An exposed strand edge poses two chemical problems at once. Its backbone offers amide and carbonyl groups that need hydrogen-bond partners, while the side chains around it mix greasy surface with positive charge. Our target, a CarD family transcriptional regulator from Truepera sp., presents such an edge to a minibinder of 64 residues. Every structure here is a computed model, and every effect on binding is predicted from those models rather than measured.

Target: MKEPQKSFKNGDQVVLPPYGVGIVSGTTTRTVAGTANQYYQVDFPNGTSRAYVPVAAPQVAGLRPALTPEEVQGVLERLNNGRINLPKQWAARHRRVTEILSSGDPYQIATLASELRRWDLERGLPDLDRQAYRRALRLLAGEISAVLSVSPKEARALMDAGEDDELN

Starting binder: MSKYGLRKEKEVELPSEDGKELRKYTMKVEITPEIIIITLKNSEETIIYIPLSEEALDEALKLL

At the start, binder strand 5 pairs with that edge: Thr46, Ile48 and Ile50 make backbone hydrogen bonds to target Thr48, Arg50 and Tyr52. Binder strand 4, helix 1 and a loop supply flanking contacts. Each mutant is built from, and compared with, the parent, meaning the best design so far. Swaps always refer to the binder.

We begin with E17D, which shortens a loop glutamate that forms a salt bridge with target Arg30. The mutant scores about level with the parent and is not kept. Asp17 has no steady contact, and the hydrogen bond from binder Glu55 to target Thr35 also disappears. Neither interaction seems to contribute much in this setting.

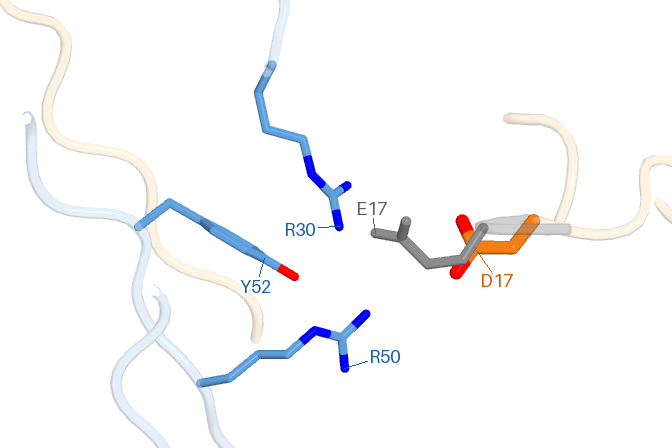
E17D beside target Arg30, Arg50 and Tyr52, with the old side chain gray, the new one orange and target residues blue. These views use one predicted model apiece and draw its polar contacts as dashes; only those that persist from model to model count as bonds in the text.

E44L+T46N+A56I changes a loop, a strand and the helix. Binder Glu44 and Ala56 only graze target Thr48 and Val32, respectively, whereas Thr46 joins the strand pairing and rests against target Ser49. This mutant scores far below the parent, and no reliable bound arrangement emerges. Asparagine favors strands less than threonine does and may loosen the pairing, but the three swaps cannot be judged separately.

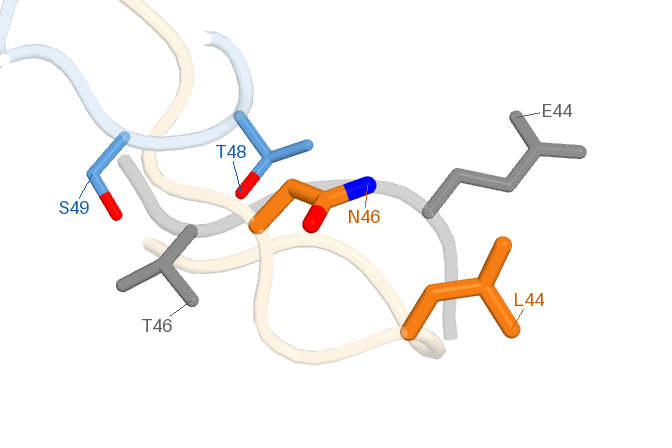
T46N and E44L laid onto the parent's pose, near target Thr48 and Ser49.

Y49R replaces a strand 5 tyrosine that lies against target Arg30, Tyr39 and Tyr52. The result is a score far below the parent's. The binder cannot be placed with confidence, so we reason from the old contacts: a broad aromatic ring probably suits this shelf of rings and arginine, and a positive charge beside target Arg30 may add repulsion.

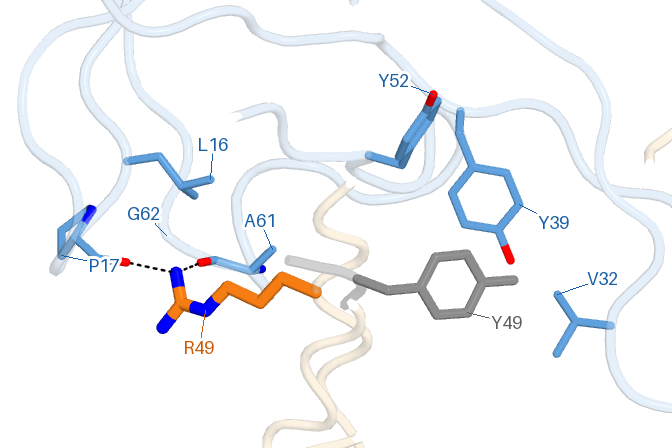
Y49R with surrounding target residues, including Val32, Tyr39 and Tyr52.

In E45L, the strand 5 glutamate that forms a salt bridge with target Arg50 becomes leucine. It scores far below the parent, leaving the binding geometry uncertain. A hydrophobic side chain is plausibly a poor substitute for a carboxylate beside arginine, though this does not show that the salt bridge itself is what matters.

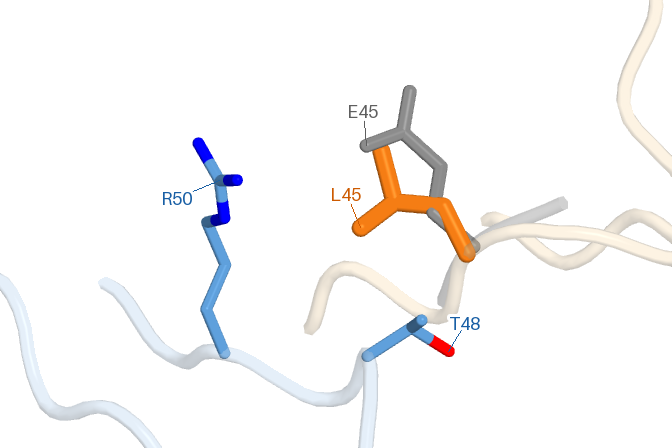
E45L near target Thr48 and Arg50.

Consider K3T+E17D+E59N. In the binder, loop residue Lys3 has no steady contact, Glu17 pairs with target Arg30, and Glu59 in the helix leans on target Val32. The combination scores above the parent, and all three swaps carry forward. Here Asp17 does reach target Arg30, while Asn59 touches target Ala33 and hydrogen-bonds to its backbone. Since E17D alone is neutral, that new bond is an attractive explanation, but no mutant isolates it.

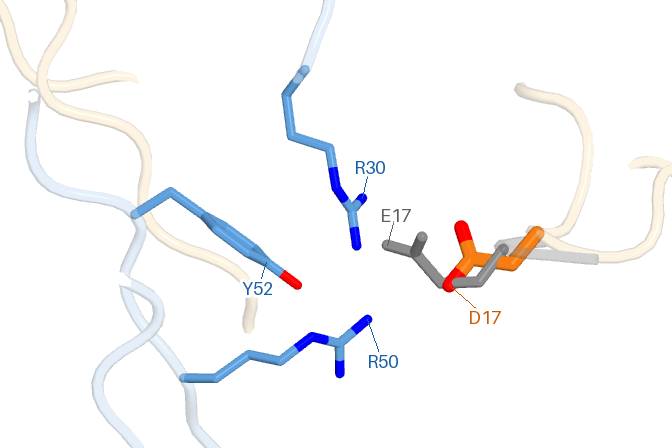
The E17D swap of this mutant, with target Arg30, Arg50 and Tyr52.

P51L exchanges a strand 5 proline that touches target Val32. Scoring above the parent, this mutant takes its place. Leu51 contacts both Val32 and Tyr39 of the target, and neighboring binder Ile50 gains a contact with target Pro54. Leucine probably helps through its longer nonpolar reach, and removing the proline ring may also let the strand settle more comfortably.

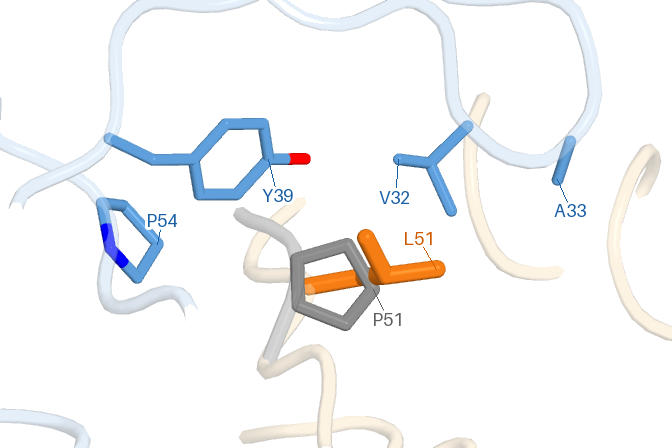
P51L among target Val32, Ala33, Tyr39 and Pro54.

Next is E45G+Y49L+A56G. Binder Glu45 pairs with target Arg50, and binder Ala56 has no steady contact. Binder Tyr49 now hydrogen-bonds to target Arg30 and lies against that residue, Val32 and Tyr52. The mutant scores far below the parent and yields no trustworthy placement. Losing the carboxylate, losing the ring and adding flexible glycines to a strand and a helix could each contribute.

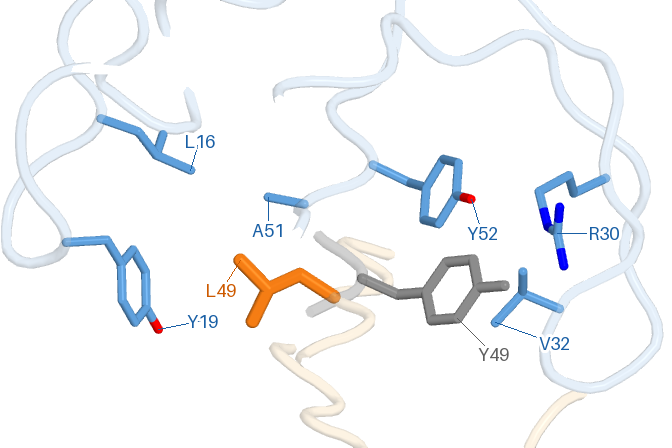
Y49L laid onto the parent's pose, with target residues including Arg30, Val32 and Tyr52.

I48V removes one carbon from a residue in the middle of the paired strand, whose side chain meets target Tyr19 and Ala51. The score is essentially unchanged, so the parent stays. Val48 preserves both contacts and the backbone bonds to target Arg50 and Tyr52, suggesting that the extra carbon is dispensable.

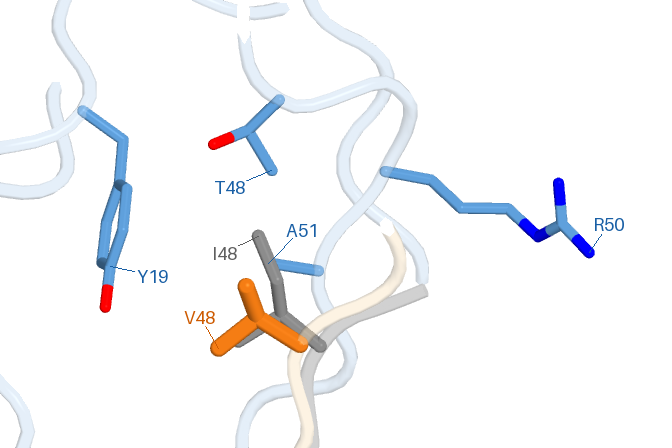
I48V with target Tyr19, Thr48, Arg50 and Ala51.

I48M replaces the same isoleucine, against target Tyr19 and Ala51, with a longer, unbranched side chain. This one scores below the parent. Met48 keeps the same partners, but binder Thr46 loses touch with target Ser49. Isoleucine and valine both branch at the beta carbon, which favors an extended backbone, so shape and strand preference may matter here beyond simple greasiness.

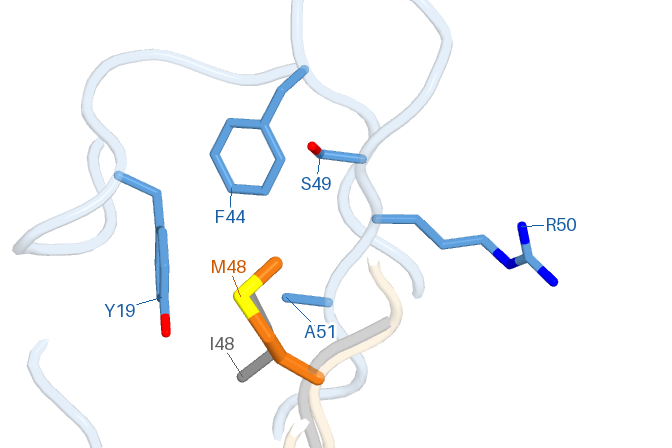
I48M with target Tyr19, Phe44, Ser49, Arg50 and Ala51.

Farther along the strand, I50P alters a residue that makes a backbone hydrogen bond with target Tyr52 and nestles against target Pro54 and Ala61. The mutant scores below the parent. Pro50 touches target Val53 and Ala61, but the backbone bond is gone. Proline has no amide hydrogen and restricts backbone angles, so it likely frays this end of the pairing.

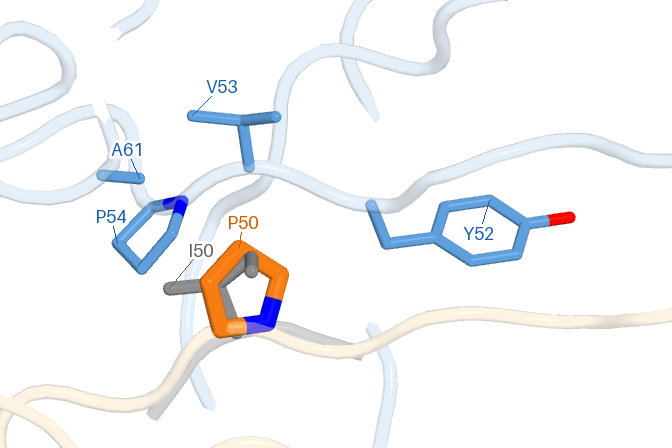
I50P beside target Tyr52, Val53, Pro54 and Ala61.

E44K reverses the charge of a loop residue that just brushes target Thr48. Mutant and parent score about alike, and the swap is dropped. Lys44 makes the same glancing contact, so charge appears to matter little at this peripheral position.

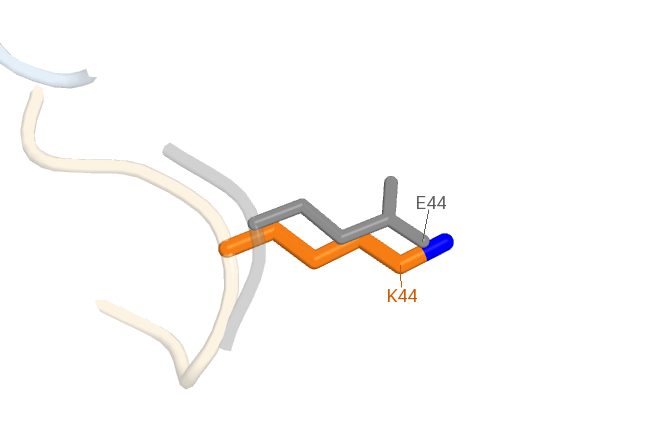
E44K, with no target residue close enough to be drawn.

On strand 4, I35W enlarges a side chain that rests on target Val60. Its score falls far below the parent's. Trp35 contacts target Ala61 instead, and binder Ile50 and Leu52 both lose contact with target Pro54. The bulky ring seems to wedge apart a hydrophobic cluster that the smaller residue allows to close.

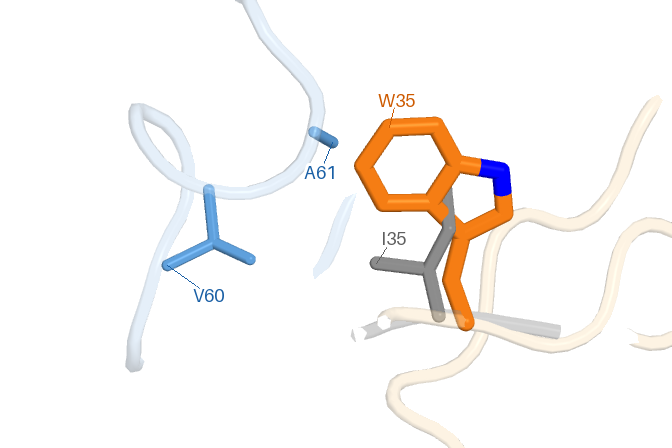
I35W next to target Val60 and Ala61.

Also on strand 4, I37F puts a ring in place of an isoleucine that scarcely reaches target Tyr19. It scores on a par with the parent, which is retained. Phe37 does lie against that tyrosine, a reminder that a fuller contact need not improve predicted binding.

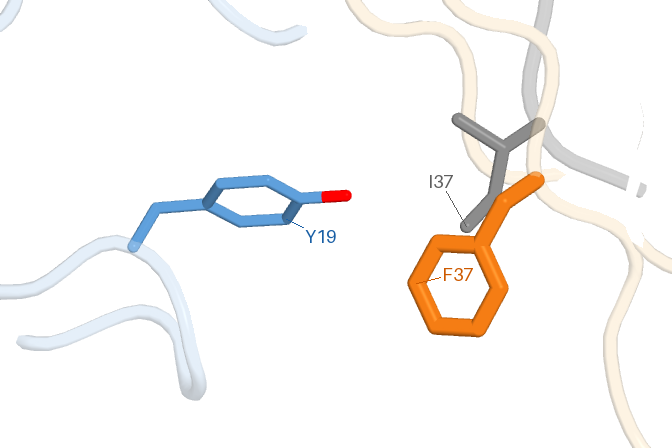
I37F beside target Tyr19.

I47K introduces a charge on strand 5, where isoleucine lies across target Arg50 and Tyr52. The score hardly moves, and the parent stands. Lys47 still touches target Tyr52, perhaps through its hydrocarbon stem, but it sits near the like charge of target Arg30, and binder Glu45 loses its salt bridge to target Arg50. The contacts do not explain why this is tolerated, and they caution us against treating that bridge as essential.

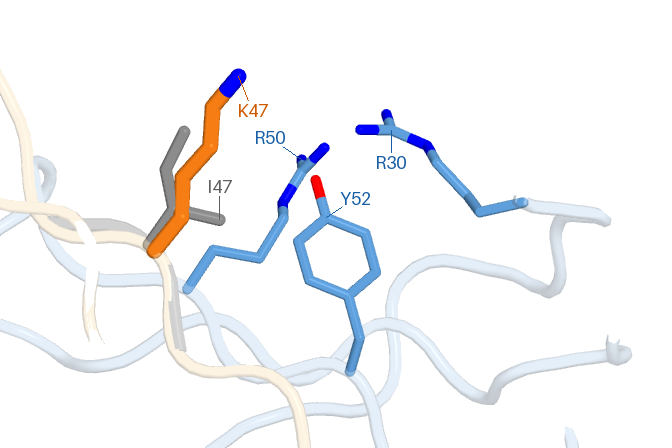
I47K with target Arg30, Arg50 and Tyr52.

L52A trims a strand 5 leucine that contacts target Pro54, Ala57 and Val60. The mutant scores roughly even with the parent and is not adopted. Of those partners, Ala52 retains only Val60, so the leucine's wider reach apparently adds little.

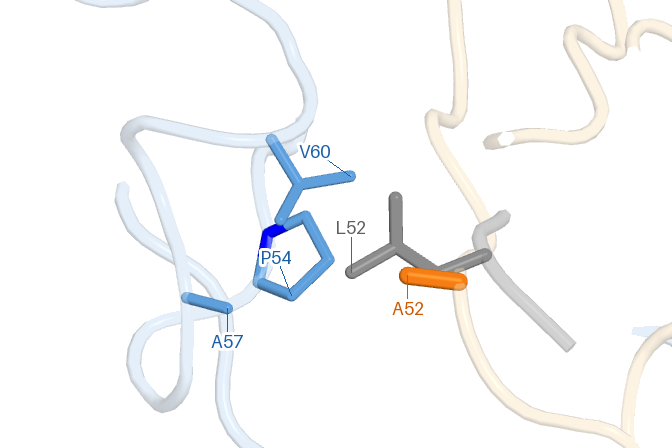
L52A near target Pro54, Ala57 and Val60.

L6I moves a side-chain branch on strand 1, at a position with no steady target contact. This mutant scores above the parent and replaces it. Ile6 has no steady contact either, although binder Glu55 gains a hydrogen bond to target Asn37. A subtle adjustment of the binder's fold could reposition the helix, but the contacts offer no direct explanation.

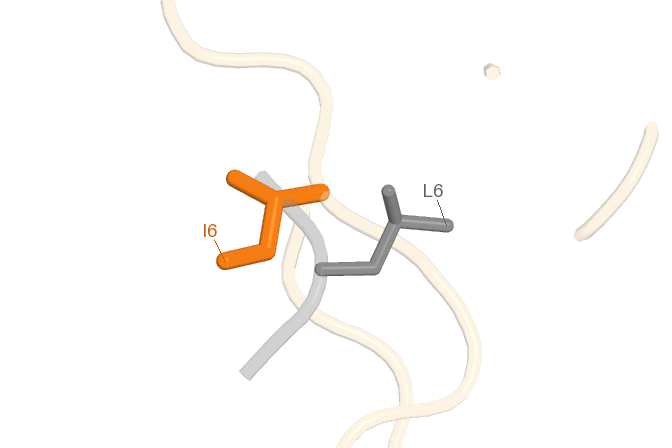
L6I, with no target residue within drawing distance.

E45W places a large aromatic side chain where glutamate pairs with target Arg50. It scores below the parent. Trp45 spreads over target Gly47, Thr48, Ser49 and Arg50, but the salt bridge is lost, as are hydrogen bonds from binder Glu55 to target Asn37 and from binder Asn59 to target Thr35. The added surface may partly offset those polar losses, which would fit a milder setback than leucine causes here in an earlier parent.

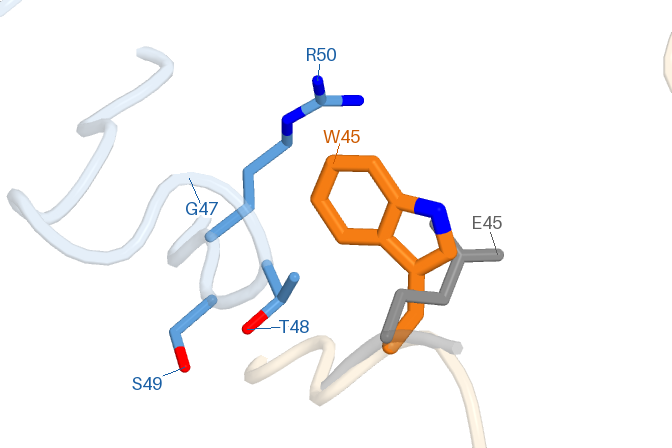
E45W along target Gly47, Thr48, Ser49 and Arg50.

The best design overall is therefore the L6I mutant, which carries K3T+L6I+E17D+P51L+E59N. It scores far above the starting binder, and its interface is predicted with confidence.

Final binder: MSTYGIRKEKEVELPSDDGKELRKYTMKVEITPEIIIITLKNSEETIIYILLSEEALDNALKLL

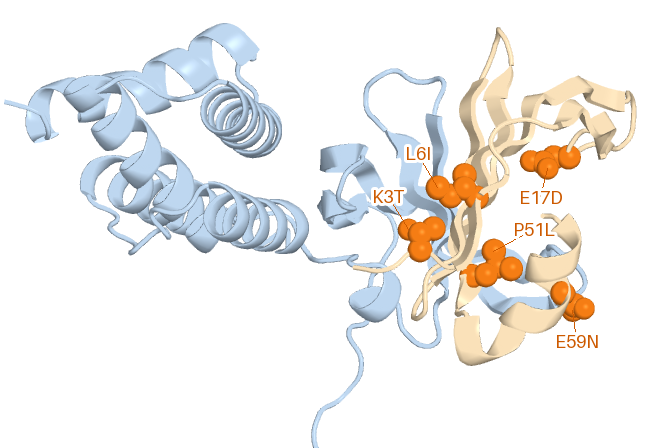
The final complex, with the target pale blue, the binder pale orange and side chains that differ from the start shown as orange spheres.

What does this target want from a binder? The predictions favor an intact strand, paired through binder positions 46, 48 and 50 with target Thr48, Arg50 and Tyr52. Beta-branched residues suit it: threonine at 46, isoleucine or valine at 48, and isoleucine at 50. Around this core, they favor binder Tyr49 against target Arg30 and Tyr52, binder Glu45 beside target Arg50, binder Leu51 on target Val32, and a compact hydrophobic residue such as binder Ile35 on target Val60. The best design also has isoleucine at 6 and polar helix residues at 55 and 59 that hydrogen-bond to target Ala33, Thr35 and Asn37, though the separate worth of those bonds is untested.

Binder positions 17, 37, 44, 47 and 52 each tolerate the single swap tried there. The predictions argue against leucine or tryptophan at 45, methionine at 48, arginine in place of the ring at 49, proline within the paired strand, and tryptophan's bulk at 35.